Designing a minibinder for a HEAT repeat protein

The target is a HEAT repeat protein from Fimbriiglobus ruber, possibly just one domain of it.

Target sequence: MLVLSAATASVQAAPPGADETVVRRLVEALKDPDLEVRQNIGLALAKIGPAAVELLTEALKDAIPERRAGAAYALSLLGPTARPALPALLDALGDKEVDVRRQVSYAISRVISSGPQPRVPAVKSDPPVVQRTPLVPAIPAAPVPPAGEKK

Starting binder sequence: SKEEAQQKGVKILKEMVKGFLKGGDKEFFKEQKAELEEVAKEMSPEDAKLFLDLADYLEKKAQ

Computed backbone of the complex, before any changes:
Amino acid sequence: MLVLSAATASVQAAPPGADETVVRRLVEALKDPDLEVRQNIGLALAKIGPAAVELLTEALKDAIPERRAGAAYALSLLGPTARPALPALLDALGDKEVDVRRQVSYAISRVISSGPQPRVPAVKSDPPVVQRTPLVPAIPAAPVPPAGEKK
Amino acid sequence: SKEEAQQKGVKILKEMVKGFLKGGDKEFFKEQKAELEEVAKEMSPEDAKLFLDLADYLEKKAQ
């Protein structure tokens, strides 16, 4: 039904908001303090695929700092598949908000963690060296729970 | 100013990431990291840590 989208000529006029709304809601849900919830959200973003990366890249320039930081965190969960966002992540290192710069720095390390230029791995015959945890602390950069909990 | 130092640090890190993706040699990273260390003296402690940790990661992974 969607394959050739009879509205290809109207893609610009058609609301891309269905995917954008879903991605934005997923990013907002990343404020959840439960790591499993955040990981499942990352999987959902990965299933959306390159469209999610494009939308998250645009969100790195959002006027709302919380959205910029959330976008960076979401890109970090996507890891190397978010490599196309790397130029925007590098620009965002100059963000005026320290929380955004922190999330962006972490996301860069996750996006490049596979080393120079991702390629078809010749062979993954080396057992994956899972001890290769990133030097950047993985989780501490996750968005904090809302501070608005009851006193 | 801290904003000027931050902007210089961003430029240095962009060059380091580009060199990392091309497989740049250790001397390139050593020089860029040294320049970043000088700029980081004018950054906030948080930014200095963020930028230098990323630079250190790039240098170590560029083996």
């Amino acid at each position: 039904m969607l394959v050739l989208s009879a509205a290809t000529a109207s893609v610009q006029a058609a609301p891309p908001g269905a995917d954008e709304t879903v991605v934005r809601r997923l990013v907002e849900a990343l404020k959840d303090p439960d790591l499993e919830v955040r990981q499942n959200i990352g999987l959902a973003l990965a299933k959306i695929g390159p469209a999610a990366v494009e939308l998250l890249t645009e969100a790195l320039k959002d006027a709302i700092p919380e959205r910029r930081a959330g976008a960076a965190y979401a890109l970090s969960l996507l890891g190397p598949t978010a490599r196309p966002a790397l130029p925007a992540l590098l620009d965002a290192l100059g963000d005026k908000e320290v929380d955004v710069r922190r999330q962006v720095s972490y996301a860069i390390s996750r996006v490049i963690s596979s080393g120079p230029q991702p390629r078809v791995p010749a062979v993954k015959s080396d057992p994956p060296v899972v001890q290769r945890t990133p030097l950047v602390p993985a989780i501490p950069a996750a968005p904090v729970p809302p501070a608005g909990e009851k006193k | 100013s801290k904003e000027e130092a931050q902007q210089k640090g961003v430029k240095i890190l962009k060059e380091m990431v580009k060199g990392f993706l091309k497989g740049g040699d250790k001397e390139f990273f050593k020089e860029q990291k040294a320049e970043l260390e000088e700029v980081a003296k004018e950054m906030s402690p948080e930014d200095a840590k963020l930028f230098l940790d990323l630079a250190d990661y790039l240098e170590k992974k560029a083996q």

Every structure and outcome here is a computed prediction, not a laboratory measurement.

Trial 1. In which direction does Lys14Asn push predicted binding, relative to the starting design? Result: Downward. Lys14, in the binder's first helix, lies against target Leu90 and Asp91 and forms a salt bridge with the latter. With asparagine, the binder cannot be placed reliably. The short, neutral side chain probably lacks the reach and charge this spot favors, and the starting design remains the best design so far.

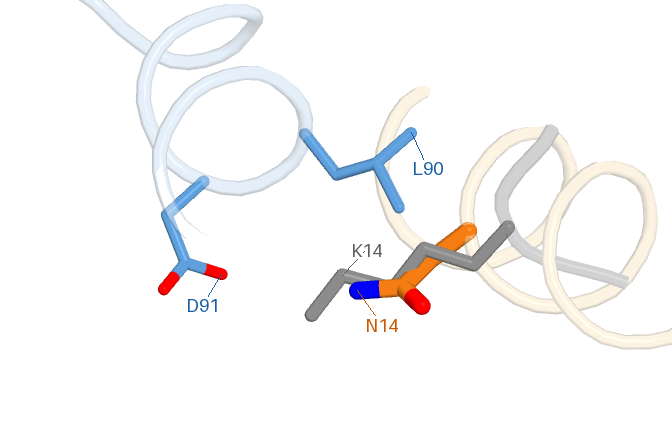
Lys14Asn near target Leu90 and Asp91, with the old side chain gray, the new one orange and target residues blue. Dashes in these pictures mark polar contacts in a single prediction; only those that persist from model to model count as bonds in the text.

Trial 2. Can you tell whether Gln6Glu improves or worsens predicted binding? Result: It worsens it. Gln6, early in the first helix, touches target Gly94 and Arg101. A negative charge looks like a natural partner for that arginine, yet the variant has no dependable binding position. The contacts do not explain why, and Gln6 stays.

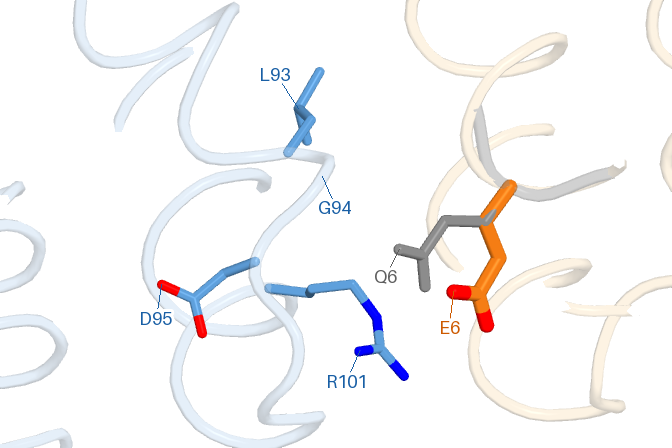
Gln6Glu, laid onto the earlier pose, near target Gly94 and Arg101.

Trial 3. Does Leu13Phe help or hurt the modelled binding? Result: It hurts. Leu13, in the first helix, makes a nonpolar contact with target Leu93, and with phenylalanine the arrangement of the complex becomes uncertain. The ring is also nonpolar but may be too bulky here. The change is dropped.

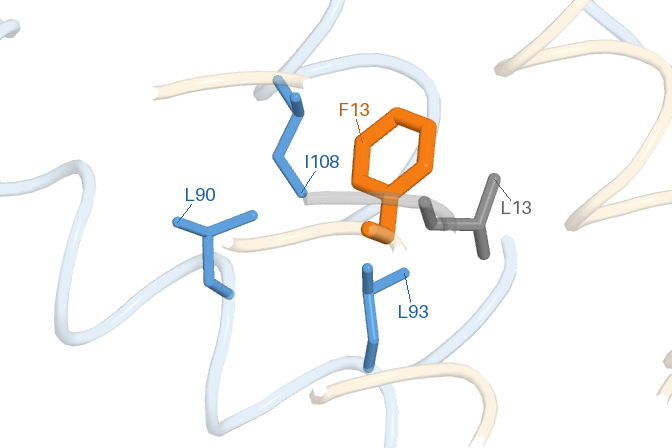
Leu13Phe near target Leu90, Leu93 and Ile108.

Trial 4. Which way does Val10Ile move predicted binding? Result: Upward. Both side chains rest on target Leu93 from the first helix, and isoleucine's extra carbon plausibly fills the space better. The gain comes even though binder Gln6 leaves target Arg101 and binder Lys14 loses its packing against target Asp91, keeping the salt bridge. This becomes the best design so far, on which the next changes are made.

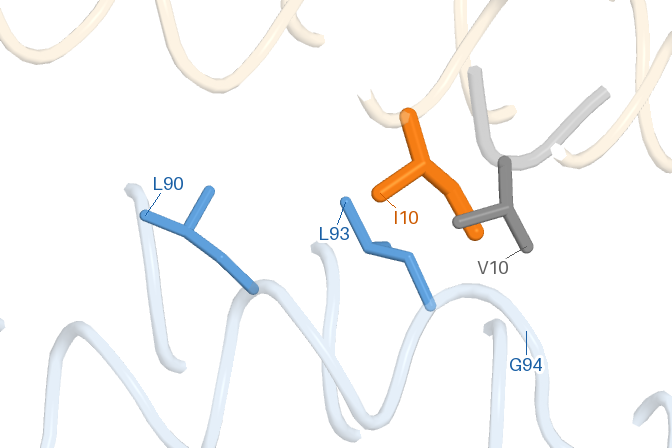
Val10Ile near target Leu90, Leu93 and Gly94.

Trial 5. Would you expect Gln6Arg to improve or worsen binding? Result: The prediction worsens. Glutamine touches target Gly94, whereas arginine lies against target Arg101, bringing like charges together. Repulsion could contribute, but the oppositely charged glutamate also did worse, so charge alone does not explain this position. Gln6 is retained.

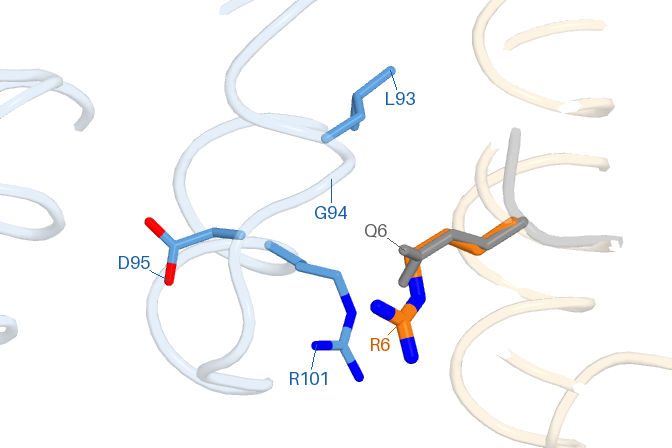
Gln6Arg near target Gly94 and Arg101.

Trial 6. Do Leu54Glu and Gln63Lys together help or hurt predicted binding? Result: They hurt badly. Leu54, in the binder's third helix, sits against target Ile108 and Ser109. Glutamate still touches Ile108 and hydrogen-bonds to Ser109, while binder Asp47 loses its packing against target Arg101. Position 63, at the binder's tip, has no lasting target contact either way. A charge on a nonpolar patch is the likelier cause, though the changes are not separated. Neither is kept.

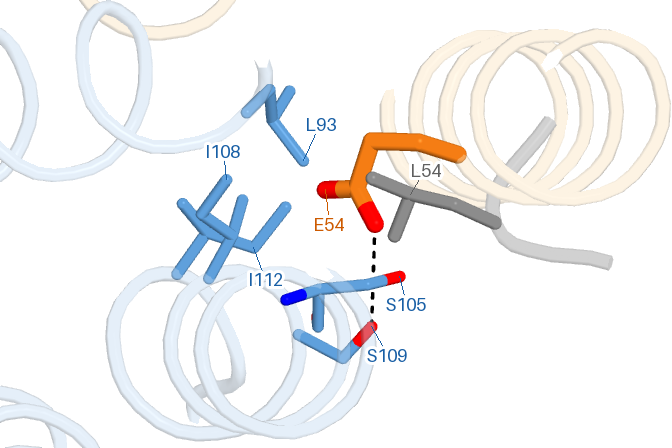
Leu54Glu near target Ser105, Ile108 and Ser109.

Trial 7. In which direction do Leu13Tyr and Phe51Met push predicted binding? Result: Sharply downward. Leu13 and Phe51 meet target Leu93 from the first and third helices, and the variant has no trustworthy placement. Another ring at 13 may crowd the site, but losing the ring at 51 could matter too. Both changes are discarded.

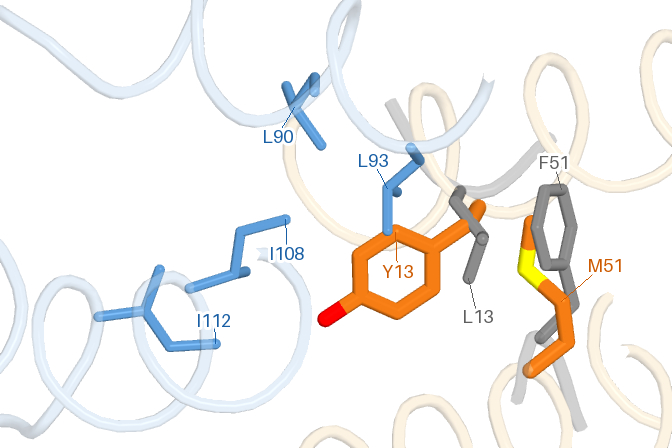
Leu13Tyr and Phe51Met near target Leu90, Leu93 and Ile108.

Trial 8. Can you tell whether Lys14Leu improves or worsens modelled binding? Result: It worsens it greatly. Leucine might suit target Leu90, but it cannot replace lysine's salt bridge to target Asp91, and the binder's position becomes uncertain. Polar and nonpolar replacements have now both lost, suggesting that the positive charge matters. Lys14 stays.

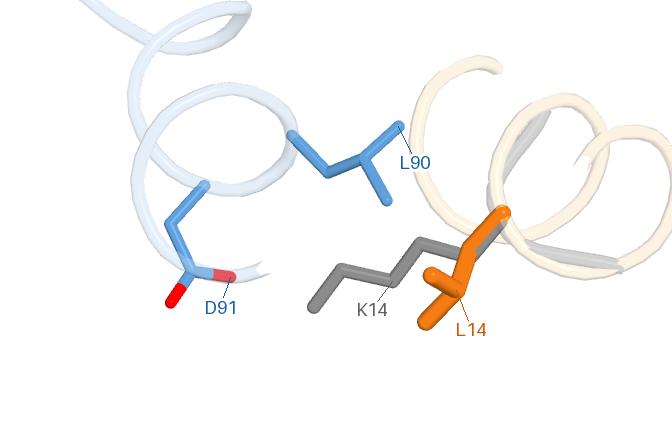
Lys14Leu, laid onto the earlier pose, near target Leu90 and Asp91.

Trial 9. Do Ile10Ala and Val17Leu help or hurt? Result: They are predicted to hurt severely. In the first helix, Ile10 covers target Leu93, and Val17 meets target Leu86 and Leu90. The variant yields no reliable complex. Alanine may leave a gap, leucine may crowd its neighbors, or both. The pair is dropped.

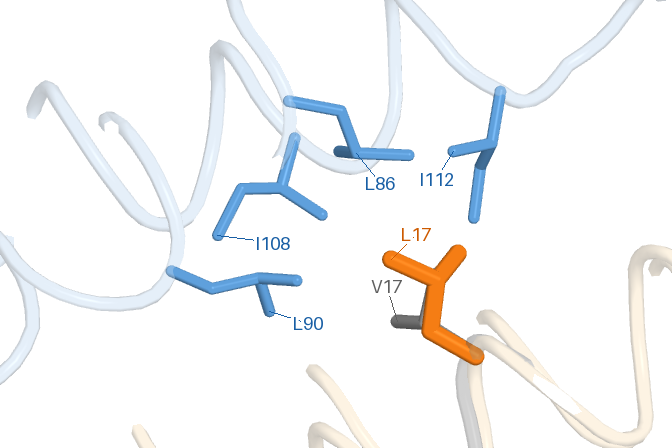
Val17Leu, laid onto the earlier pose, near target Leu86 and Leu90.

Trial 10. Which way does Leu50Ile move predicted binding? Result: Upward. Position 50, in the third helix, lies against target Arg101 and Arg102, whose carbon stems offer nonpolar surface. Isoleucine keeps these contacts, and the binder shifts, with a backbone hydrogen bond to target Ser105. Branching nearer the backbone may seat the helix better. The best design so far now carries Ile10 and Ile50.

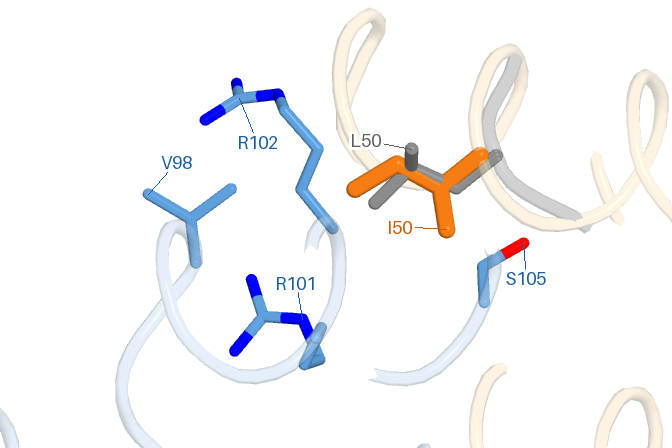
Leu50Ile near target Arg101, Arg102 and Ser105.

Trial 11. Does Leu54Ile improve or worsen predicted binding? Result: It worsens it greatly. Leucine fits against target Ile108 and Ser109, but with isoleucine the binder has no dependable placement. The two are equal in size and both nonpolar, so shape seems decisive. The swap that helps at 50 does not transfer, and Leu54 stays.

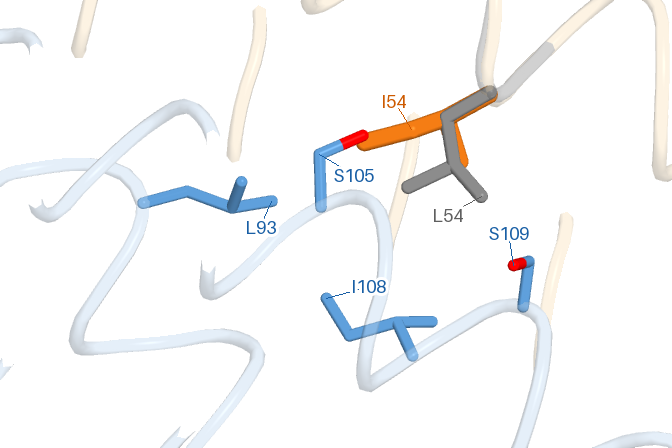
Leu54Ile, laid onto the earlier pose, near target Ile108 and Ser109.

Trial 12. Does Leu54Asn help or hurt the computed binding? Result: It hurts badly. The binder shifts, and asparagine touches and hydrogen-bonds to target Ser105 in place of leucine's contacts with target Ile108 and Ser109. As with glutamate, a hydrogen bond apparently cannot repay the loss of a well-fitted nonpolar side chain. The change is set aside.

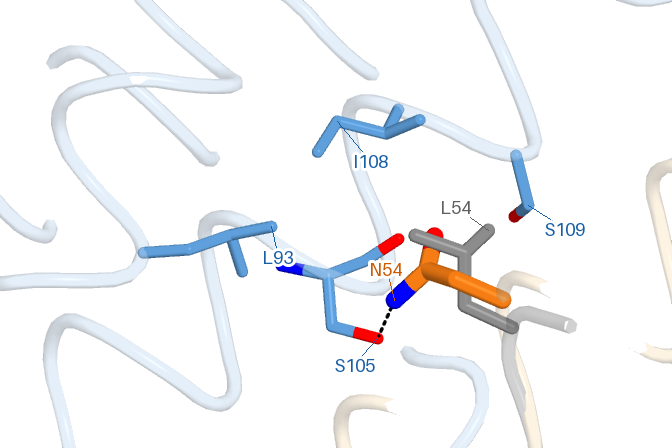
Leu54Asn near target Ser105, Ile108 and Ser109.

Trial 13. In which direction does Leu58Asp push predicted binding? Result: Downward. Leu58, late in the third helix, leans on target Ile112, which aspartate only grazes. A short, charged side chain is probably poor cover for that nonpolar residue. Leu58 remains.

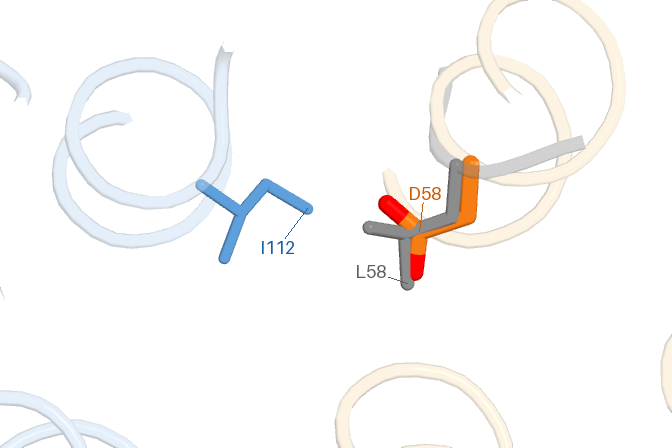
Leu58Asp near target Ile112, with the old binder laid onto the new pose.

Trial 14. Can you tell whether Leu54Tyr improves or worsens predicted binding? Result: It worsens it sharply. Leucine's fit against target Ile108 and Ser109 gives way to an uncertain complex, perhaps because the ring is too large. Taken together, the replacements suggest that this spot needs leucine's size, shape and nonpolar character at once. Leu54 is kept.

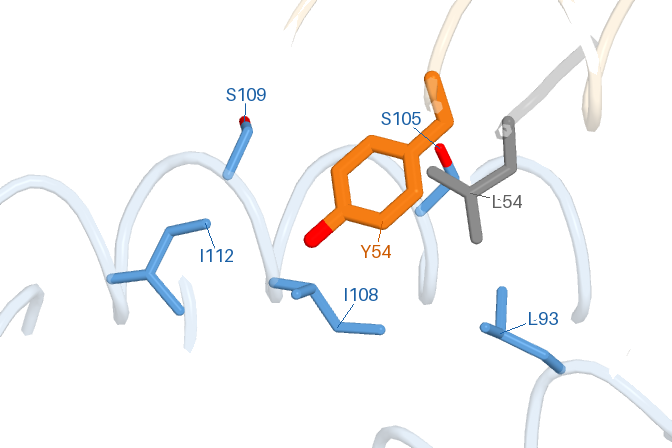
Leu54Tyr near target Ile108, Ser109 and Ile112.

Trial 15. Do Ile10Val and Ile50Val help or hurt modelled binding? Result: They hurt greatly. Val10 still touches target Leu93. Val50 keeps target Arg102 and the backbone hydrogen bond to target Ser105, but loses target Arg101. Binder Gln6 now meets Arg101 and hydrogen-bonds to the backbone of target Gly94 and Asp95, without rescuing the design. Trial 4 already favors isoleucine at 10, so the share due to Val50 is unknown. Both isoleucines stay.

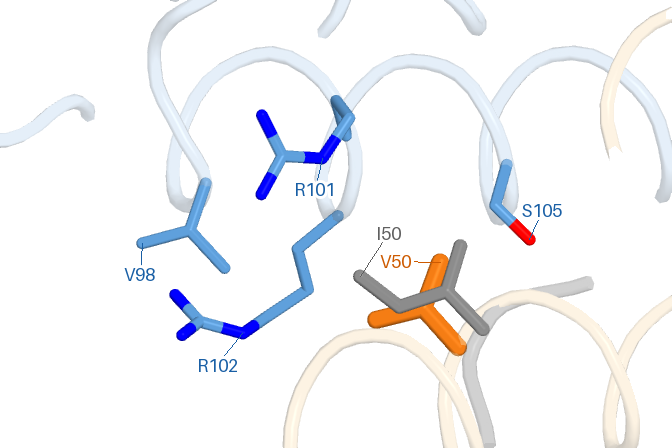
Ile50Val near target Arg101, Arg102 and Ser105.

Trial 16. Which way does Glu46Ile move predicted binding? Result: Nowhere; it stays about level. Both side chains touch target Val98 from the start of the third helix. A nonpolar partner for valine brings no clear gain, perhaps because this contact lies at the rim of the interface. Glu46 is retained.

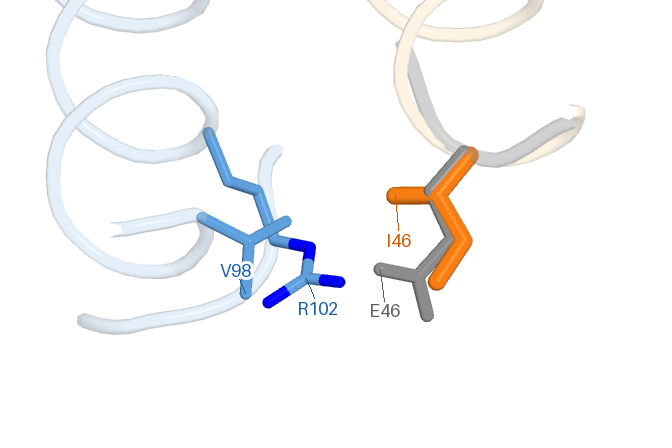
Glu46Ile near target Val98 and Arg102, with the old binder laid onto the new pose.

Trial 17. Do Gln6Arg and Leu13Ile together improve or worsen predicted binding? Result: They improve it. Gln6 only brushes target Gly94 and Arg101, while arginine lies against Arg101 despite the like charge. Ile13 keeps leucine's contact with target Leu93. Since Gln6Arg alone lost in trial 5, a better fit at 13 is tempting to infer, but that earlier design lacked Ile50, and Leu13Ile is not tested alone. Both changes join the best design so far.

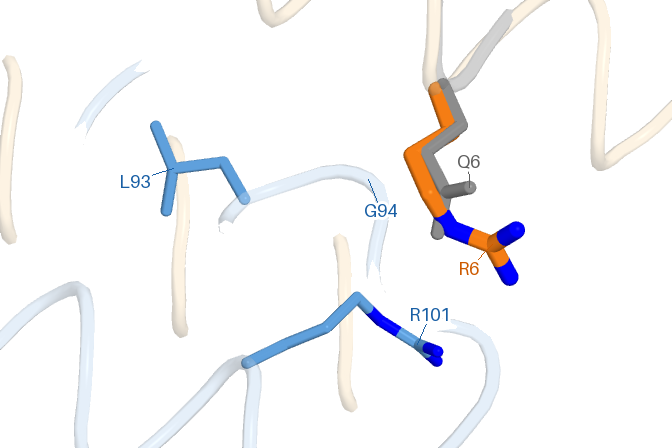
Gln6Arg near target Gly94 and Arg101, with the old binder laid onto the new pose.

Trial 18. Does Gly24Glu help or hurt predicted binding? Result: Neither. Position 24 lies in a binder loop and makes no lasting target contact as either residue, which probably explains the lack of effect. Gly24 stays.

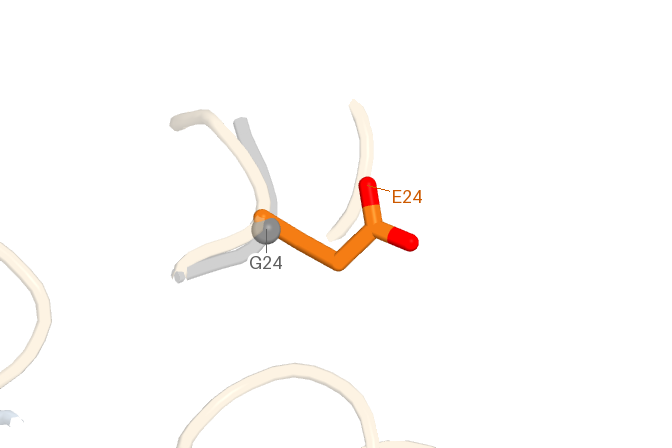
Gly24Glu, with the old binder laid onto the new pose and no target residue close enough to draw.

Trial 19. In which direction does Ile50Leu push predicted binding? Result: Downward. Leucine keeps the contacts with target Arg101 and Arg102 and the backbone hydrogen bond to target Ser105, and even adds packing against Ser105. The contacts do not explain the loss, but it agrees with trial 10 in favoring isoleucine's shape. Ile50 is kept.

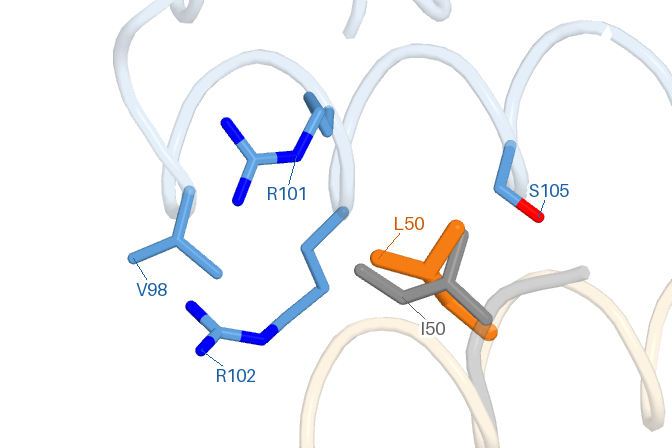
Ile50Leu near target Arg101, Arg102 and Ser105.

The best design overall comes from trial 17 and carries Gln6Arg, Val10Ile, Leu13Ile and Leu50Ile. Its interface is modelled with confidence, and it is predicted to bind far better than the starting design.

Final binder sequence: SKEEARQKGIKIIKEMVKGFLKGGDKEFFKEQKAELEEVAKEMSPEDAKIFLDLADYLEKKAQ

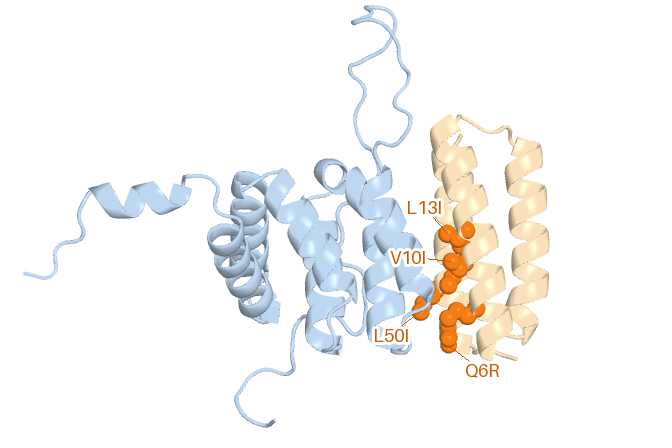
The final complex, with the target pale blue, the binder pale orange and side chains that differ from the start as orange spheres.

The predictions favor a binder whose first and third helices cover the target's nonpolar surface with closely fitted side chains. Binder Ile10, Ile13 and Phe51 gather around target Leu93, and binder Val17 meets target Leu86, Leu90 and Ile112. Binder Phe20, Leu21 and Leu58 also cover Ile112, while binder Tyr57 hydrogen-bonds to the backbone of target Ser109. Shape matters most clearly at binder positions 50 and 54, with isoleucine favored against target Arg101 and Arg102, and leucine against target Ile108 and Ser109.

Salt bridges flank this surface, from binder Lys14 to target Asp91 and from binder Asp47 to target Arg101, though only Lys14 is tested. Binder positions 24 and 46 tolerate the changes tried, and arginine at 6 is supported only alongside Ile13 and Ile50. The predictions argue against removing the positive charge at 14, shrinking Ile10, putting a ring at 13, placing an acid at 6 or 58, or trading Leu54 for a polar, bulkier or differently branched side chain.